# Designing a minibinder around a lysine on an ABM domain

Near the end of one helix in an ABM domain-containing protein from an Acidobacteriota bacterium sits a lysine, its long nonpolar stem tipped with a positive charge. A 74-residue helical minibinder was modelled wrapped around it.

The target sequence: MDSQLGEAYRGSPTSSSAPPCQWRVPFTIQPKKGANDMFTRVVELTSKSGKSKELANTINEKVVPVLKKQHGFVDEMVLVSDAEPNRILGISFWDTKEDAEQYHREQFPKIHDSVRHLLETEPGVRTFDVHTSTTHRIEAGKAA

The starting binder: NLKRRKKRRVNRVHRRLMREALKKVPPEKREEVRRRLERYRRNFLDVDDDEPVETFVDEFERNARSLLRRLMRR

Here is the predicted structure of the unmutated complex.
């Protein structure tokens, strides 16, 4: 019951260490709306028969470099279904909804046009607020 | 080589832009500006393409200035 975490890094017998005031405005509670509102786009693609590898390679060559230059881009995963190899998900993570929307307006139409000949159907685009993530505040899928 | 030259030039521009931006923003925005611009630099440098060094560096500077303007709009 005496769960004292007394780790050496605190070292201070009395709690009034310097860091508490630095962490955040404990008395000036502000709405944190938008500060860490990570946002996700999920683009579902269905390739033409026999074209899924070409589609995935084209996404890597044409989409990923564009994403890396976008404001607010955090990470991207390209998933190929193990059961339906023509089904691909492009999942991207963004600092804010506004960052993702700017990318959608300014870049996605051109990207879609460049791969349209490989697609069986129109892309499905769905978006989500990120409720929780164990890795994205550090760097998704990478060791630093 | 090409990638090393791109990195060296982009880092020089980044340091200049960071210094200029941190002078202009209110103290409460400085950590966000630093974090966003540093990640942008890393993501941009991770692009491996055949663009000439001058074109690559100019694009970085334009985009980084655009990012900074957006952050300063509040």
């Amino acid at each position: 019951m005496d769960s004292q975490l007394g780790e050496a890094y605190r070292g201070s017998p009395t709690s009034s260490s310097a860091p508490p005031c630095q962490w955040r405005v404990p008395f000036t509670i502000q709405p944190k709306k938008g500060a860490n509102d990570m946002f996700t786009r999920v683009v579902e693609l269905t390739s033409k028969s026999g074209k899924s590898k070409e589609l995935a390679n084209t996404i890597n060559e044409k989409v990923v470099p564009v994403l890396k230059k976008q404001h607010g881009f955090v990470d991207e995963m390209v998933l190929v279904s193990d059961a339906e190899p023509n089904r691909i998900l492009g999942i991207s993570f963004w600092d804010t909804k506004e960052d993702a929307e700017q990318y959608h307006r300014e870049q996605f139409p051109k990207i879609h046009d460049s791969v349209r000949h490989l697609l069986e159907t129109e892309p499905g685009v769905r978006t989500f607020d990120v409720h929780t993530s164990t890795t994205h505040r550090i760097e998704a899928g990478k060791a630093a | 080589n090409l990638k090393r030259r791109k990195k060296r030039r982009v880092n020089r521009v980044h340091r200049r832009l960071m210094r200029e931006a941190l002078k202009k923003v209110p103290p409460e925005k400085r950590e966000e500006v630093r974090r966003r611009l540093e990640r942008y630099r890393r993501n941009f440098l991770d692009v491996d393409d055949d663009e000439p060094v001058e074109t690559f560096v100019d694009e970085f500077e334009r985009n980084a200035r655009s990012l900074l303007r957006r952050l300063m709009r509040r």

That lysine, Lys69, lay beside Lys68 and just before a loop running from Gln70 to Phe73. Nearby were the acidic Asp95, Glu98 and Asp99. The binder met this surface with its second and third helices and the loop between them.

All the structures and binding outcomes here were computed predictions, never measured in a lab. A script chose each substitution, and each mutant was compared with the reference, meaning the best design up to that point.

## The second helix and the loop after it

The first mutant changed binder asparagine 43 to aspartate. Asn43 had rested against the target's Lys68 and hydrogen-bonded to the backbone of Phe73. Predicted binding was far weaker, and no reliable pose emerged. The two side chains are almost the same shape, so the likely trouble was a negative charge pressed close to the target's backbone oxygens.

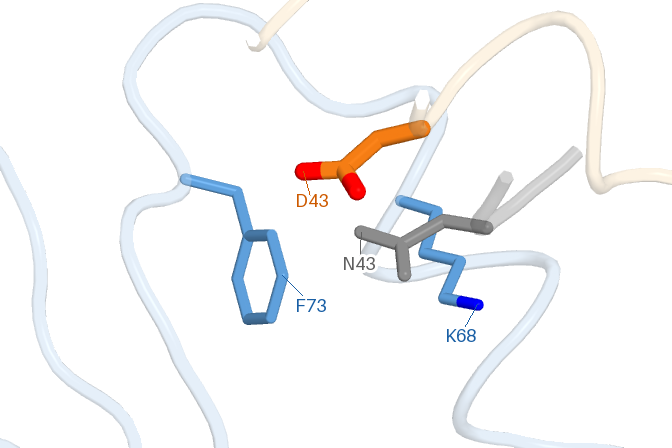
Asparagine 43 to aspartate near Lys68 and Phe73, with the old side chain gray, the new one orange and target residues blue. In every panel, a dashed line is a polar contact in that particular model; only those that persist from model to model count as bonds in the text.

Binder Arg36 lay against the target's Asp95 and formed salt bridges with Asp95 and Asp99. Changing arginine 36 to tyrosine was expected to hurt badly. The binder shifted to a different pose, where the tyrosine touched Gly141 near the target's C-terminus and hydrogen-bonded to its backbone. A neutral ring probably could not hold the acidic patch.

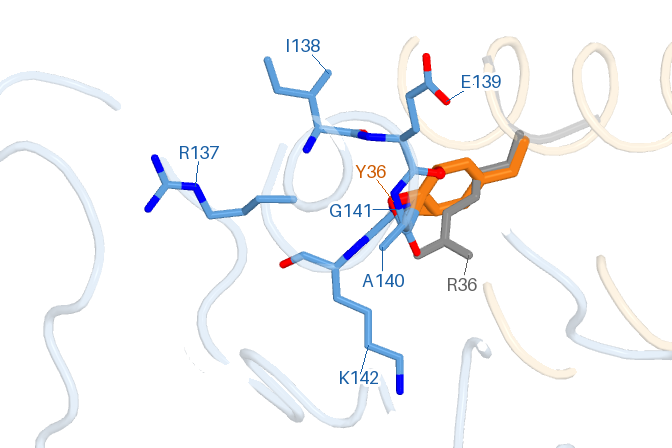
Arginine 36 to tyrosine near target residues Arg137 to Lys142, with the old binder laid onto the new pose.

Next came arginine 36 to glutamate, reversing the charge that faced Asp95 and Asp99. Predicted affinity fell steeply, and the model could not place the binder with confidence. Repulsion between acids is the natural explanation.

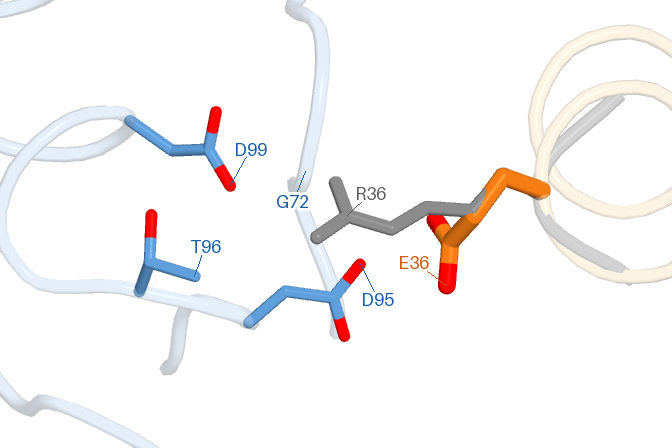
Arginine 36 to glutamate, laid onto the reference pose near Gly72, Asp95, Thr96 and Asp99.

In the binder's loop, aspartate 49 to leucine replaced a salt-bridge partner of the target's Lys69. This mutant was predicted to bind much more weakly, with no dependable pose. Leucine offers nothing to a lysine's charged tip, which presumably needed the carboxylate.

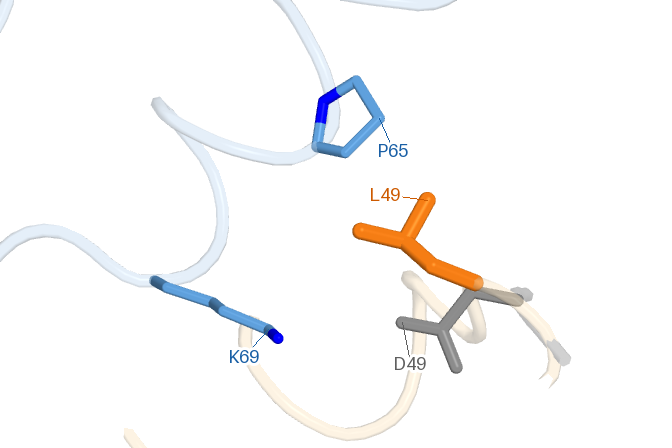
Aspartate 49 to leucine, laid onto the reference pose near Pro65 and Lys69.

Arginine 36 to glutamine put a neutral polar group where the salt bridges to Asp95 and Asp99 had been. It was predicted to weaken binding. Gln36 only grazed Asp95, and at the target's His71 a hydrogen bond from binder Ser66 replaced a backbone one from Asn63. Polarity apparently could not stand in for arginine's charge and reach.

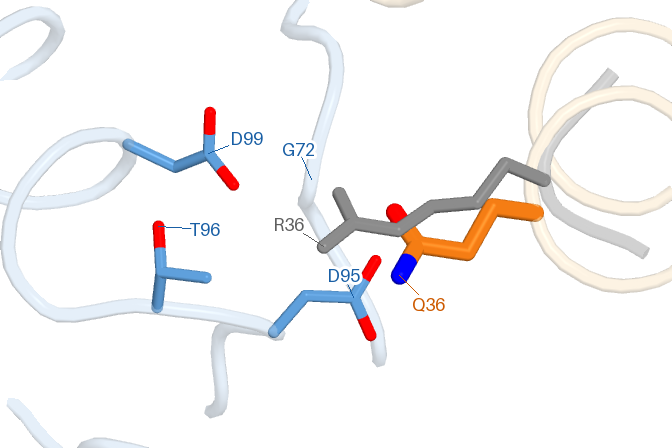
Arginine 36 to glutamine, with Gly72, Asp95, Thr96 and Asp99 of the target.

Another mutant took asparagine 43 to proline, at the binder's contact with Lys68 and the Phe73 backbone. Predicted affinity dropped sharply, and no convincing complex formed. Proline lacks the backbone NH that a helix relies on, so it may have distorted the helix itself.

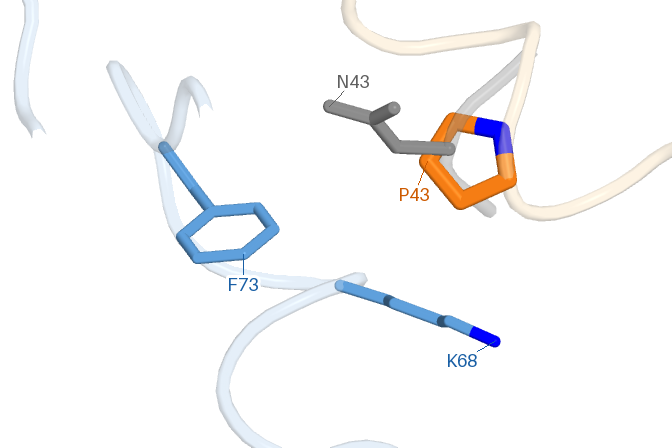
Asparagine 43 to proline, laid onto the reference pose near Lys68 and Phe73.

## Around Lys69

Binder Tyr40 packed against the target's Lys69, Gln70 and His71 and hydrogen-bonded to the Lys69 backbone. Tyrosine 40 to phenylalanine removed only its hydroxyl. The mutant was predicted to bind more tightly and became the reference.

The ring stayed against Gln70 and His71 while its binder neighbours rearranged. Asn63 gave up its backbone hydrogen bond with His71 and bonded to the Lys69 backbone, Phe56 settled against Lys69, and Ser66 hydrogen-bonded to His71. Removing the hydroxyl may have made room for the third helix to fit more closely.

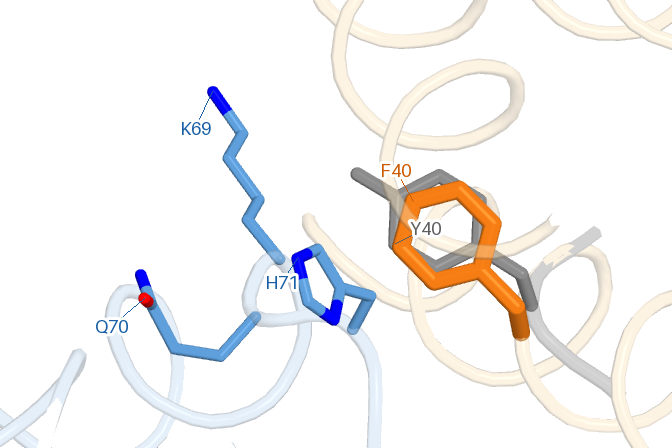
Tyrosine 40 to phenylalanine, beside Lys69, Gln70 and His71.

With Phe40 carried forward, aspartate 49 to glutamine again altered the loop's salt bridge to Lys69. The substitution was expected to hurt a great deal. Gln49 hardly reached Pro65 or Lys69, and binder Phe56 lost its contact with the lysine. Since both a greasy and a polar replacement fared poorly, the negative charge was probably what counted.

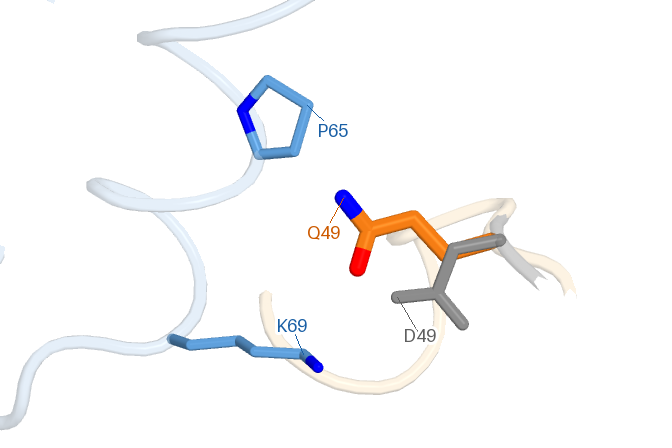
Aspartate 49 to glutamine, near Pro65 and Lys69.

On the third helix, binder Glu59 both lay along Lys69 and paired with its charge. With glutamate 59 to methionine, predicted binding was weaker. The methionine made only glancing contact, and a salt bridge from binder Glu51 to Lys69 disappeared too. The acids around this lysine seemed to work as a group.

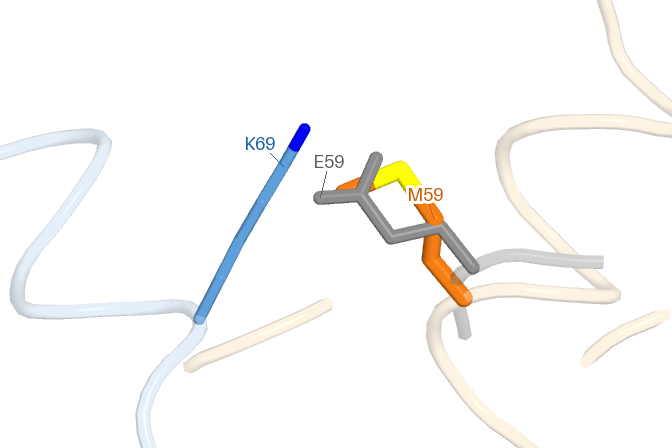
Glutamate 59 to methionine, next to Lys69.

## The rim at Glu98

Near the binder's C-terminus, Arg73 formed a salt bridge with the target's Glu98 in the reference. Arginine 73 to lysine left predicted affinity about where it was, and the reference stood. The lysine made no lasting contact with the target, suggesting that this peripheral bridge contributed little.

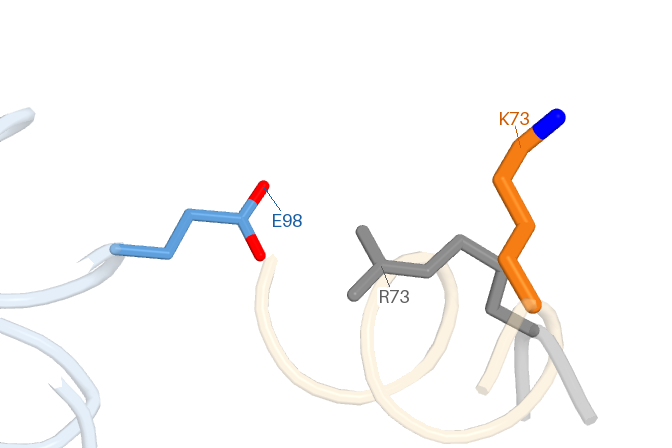
Arginine 73 to lysine, near Glu98.

## Along the stretch from Lys68 to Phe73

Asparagine 43 to threonine put a shorter, branched side chain at the contact with Lys68 and the Phe73 backbone. Predicted binding was essentially unchanged. Thr43 hydrogen-bonded to the Lys68 backbone instead, while binder Arg36 lost its salt bridge to Asp95 and Glu59 stopped packing on Lys69. The contacts do not explain why those losses cost so little.

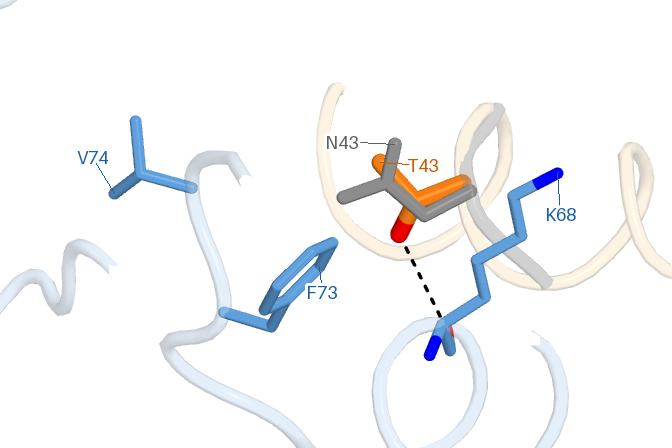
Asparagine 43 to threonine, with Lys68, Phe73 and Val74.

Phenylalanine 40 to histidine swapped the binder ring lying against Gln70 and His71 for a smaller, polar one. The mutant was predicted to bind about as well as the reference, which kept Phe40. His40 merely brushed Lys69, Gln70 and His71. Close packing here may have mattered less than leaving the space that tyrosine's hydroxyl once filled.

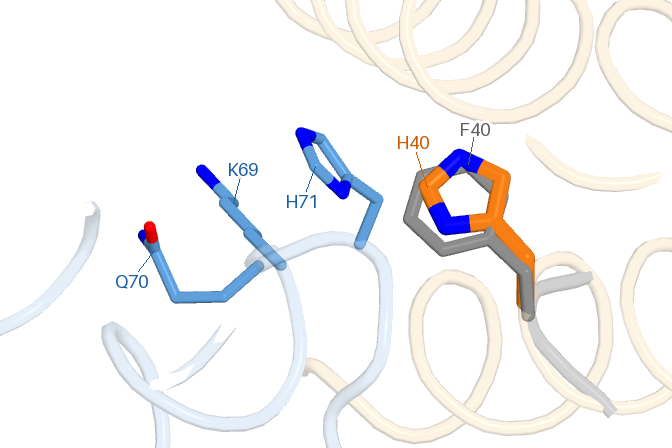
Phenylalanine 40 to histidine near Lys69, Gln70 and His71, with the old binder laid onto the new pose.

Binder Asn63 was now hydrogen-bonded to the Lys69 backbone. When the script changed asparagine 63 to aspartate, predicted affinity fell. Asp63 made a backbone hydrogen bond with His71, which binder Arg70 also packed against and bonded to. However, the contacts of Phe40 with Gln70, Phe56 with Lys69 and Ser66 with His71 were lost. Aspartate's side chain cannot donate a hydrogen bond to a backbone oxygen, which plausibly undid the arrangement that had arrived with Phe40.

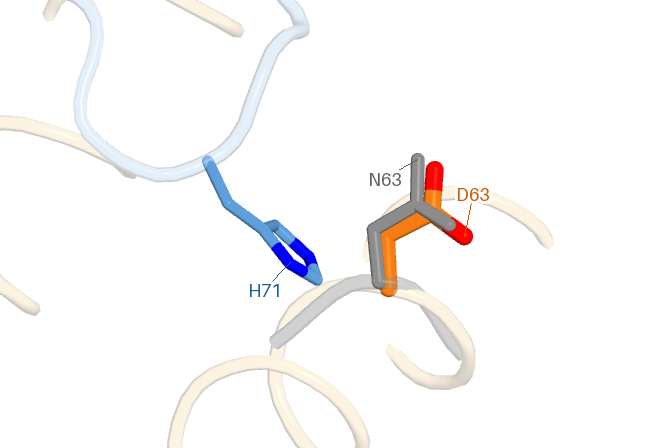
Asparagine 63 to aspartate near His71, with the old binder laid onto the new pose.

Asparagine 43 to isoleucine brought a purely nonpolar side chain to the spot beside Lys68 and the Phe73 backbone. It made little difference to predicted binding and was not kept. Ile43 packed against both target residues. The asparagine's hydrogen bond thus looked replaceable, pointing to charge and helix distortion as the problems with aspartate and proline.

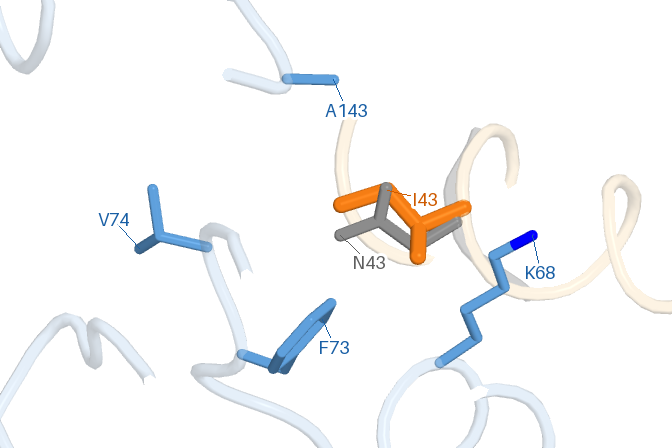
Asparagine 43 to isoleucine, with Lys68, Phe73, Val74 and Ala143.

## Facing Asp95

Binder Arg39 hydrogen-bonded to the target's Phe73 backbone, packed on Val74 and formed a salt bridge with Asp95. Arginine 39 to asparagine was predicted to weaken binding severely, and the binder's position became uncertain. A short, neutral side chain probably could not span these partners.

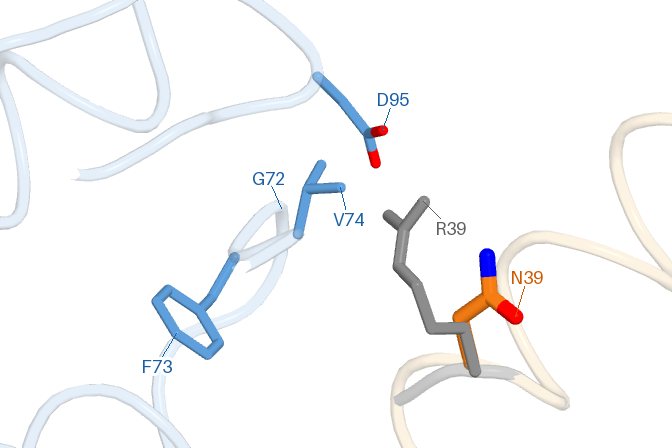
Arginine 39 to asparagine, laid onto the reference pose near Gly72, Phe73, Val74 and Asp95.

Arginine 36 to tyrosine was then repeated in the Phe40 reference, where Arg36 packed against Asp95 and paired with its charge. Predicted binding was again far weaker, this time without a trustworthy pose. The substitution at position 40 had apparently not relieved the need for arginine here.

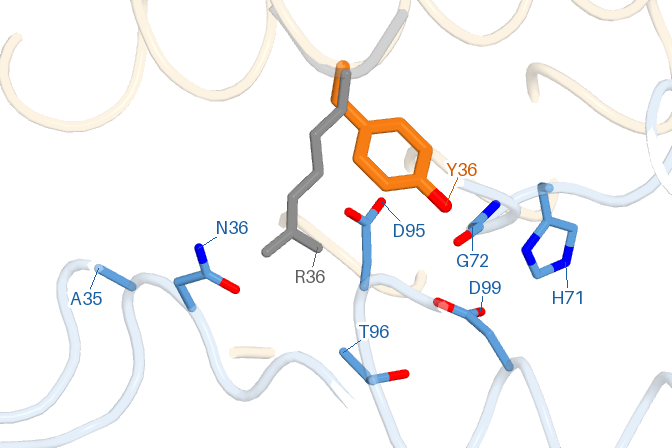
Arginine 36 to tyrosine, laid onto the reference pose near target residues including His71, Gly72, Asp95 and Asp99.

Arginine 39 to tyrosine placed a long aromatic side chain at the contact with Phe73, Val74 and Asp95. This mutant was predicted to bind far more weakly. Tyr39 packed on Val74 and hydrogen-bonded to its backbone, but the links to Phe73 and Asp95 were gone. Size and a hydrogen bond seemed a poor exchange for the positive charge.

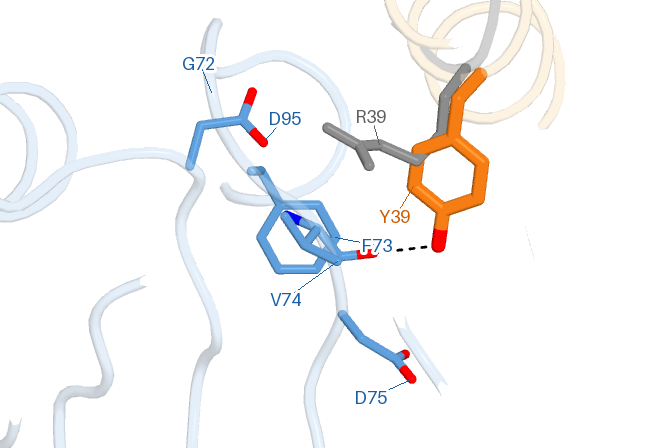
Arginine 39 to tyrosine, with Gly72, Phe73, Val74, Asp75 and Asp95.

Arginine 36 to histidine offered a different partner for the salt bridge and packing at Asp95. It was expected to hurt substantially, and the model settled on no clear pose. Histidine is shorter and mostly uncharged at neutral pH, so it likely could not do arginine's job.

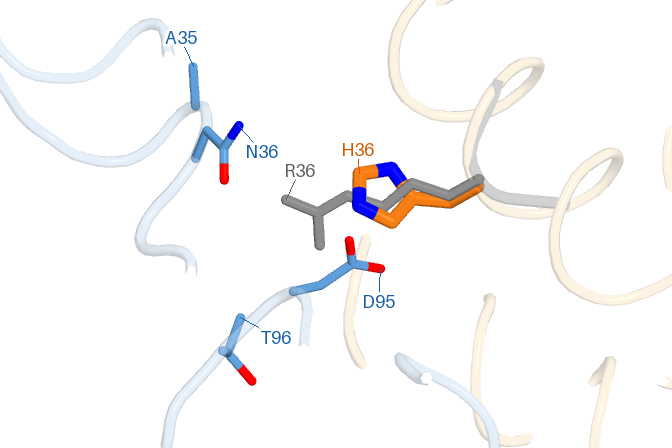
Arginine 36 to histidine, laid onto the reference pose near the target's Ala35, Asn36, Asp95 and Thr96.

## The third helix at His71

Binder Ser66 hydrogen-bonded to the target's His71. Serine 66 to aspartate was predicted to strengthen binding, and the mutant became the reference. Asp66 kept that bond, packed against His71 and added a hydrogen bond to Gln102. The larger carboxylate probably helped by bridging the two, enough to outweigh binder Arg70 now sitting near the like-charged Arg105 of the target.

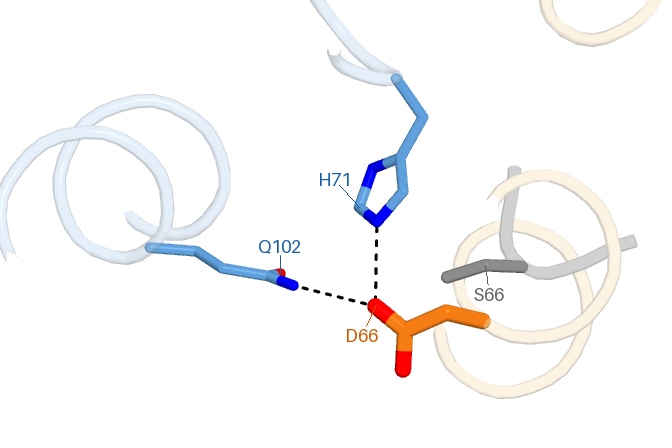
Serine 66 to aspartate, with His71 and Gln102.

## What this target wants from a binder

The best design carried tyrosine 40 to phenylalanine and serine 66 to aspartate. It was predicted to bind much more tightly than the starting binder, with a confidently modelled interface.

Its sequence: NLKRRKKRRVNRVHRRLMREALKKVPPEKREEVRRRLERFRRNFLDVDDDEPVETFVDEFERNARDLLRRLMRR

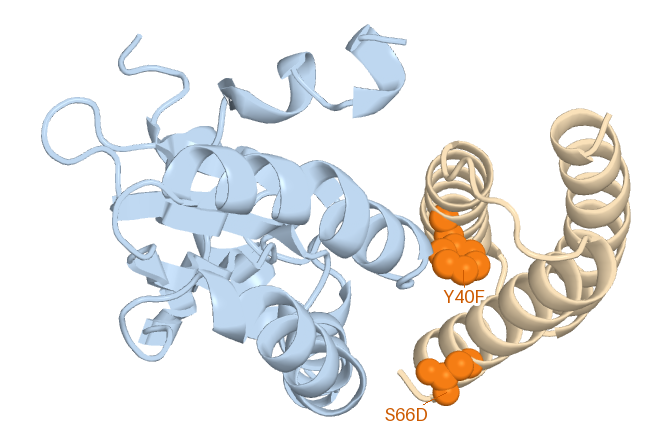
The final complex, with the target pale blue, the binder pale orange and the side chains that differ from the start as orange spheres.

The predictions favored matched charges at two places. At the target's Lys69 they favored acids, especially binder Asp49 and also Glu59. Binder Glu51 joined that cluster, Asp46 paired with Lys68, and Phe44, Val47 and Phe56 packed against Lys69, though none of these was varied. At the target's Asp95 they favored arginine at both binder positions 36 and 39, where every replacement tried lowered predicted affinity.

Between those anchors, the predictions favored a compact ring at binder position 40, a neutral hydrogen-bond donor at 63 for the Lys69 backbone, and aspartate at 66 to reach His71 and Gln102. Position 43 accepted asparagine, threonine or isoleucine, and position 73 accepted arginine or lysine. The things to avoid were neutralizing or reversing the anchoring charges, tyrosine at 40, proline at 43, and aspartate at 43 or 63, where it would face the target's backbone.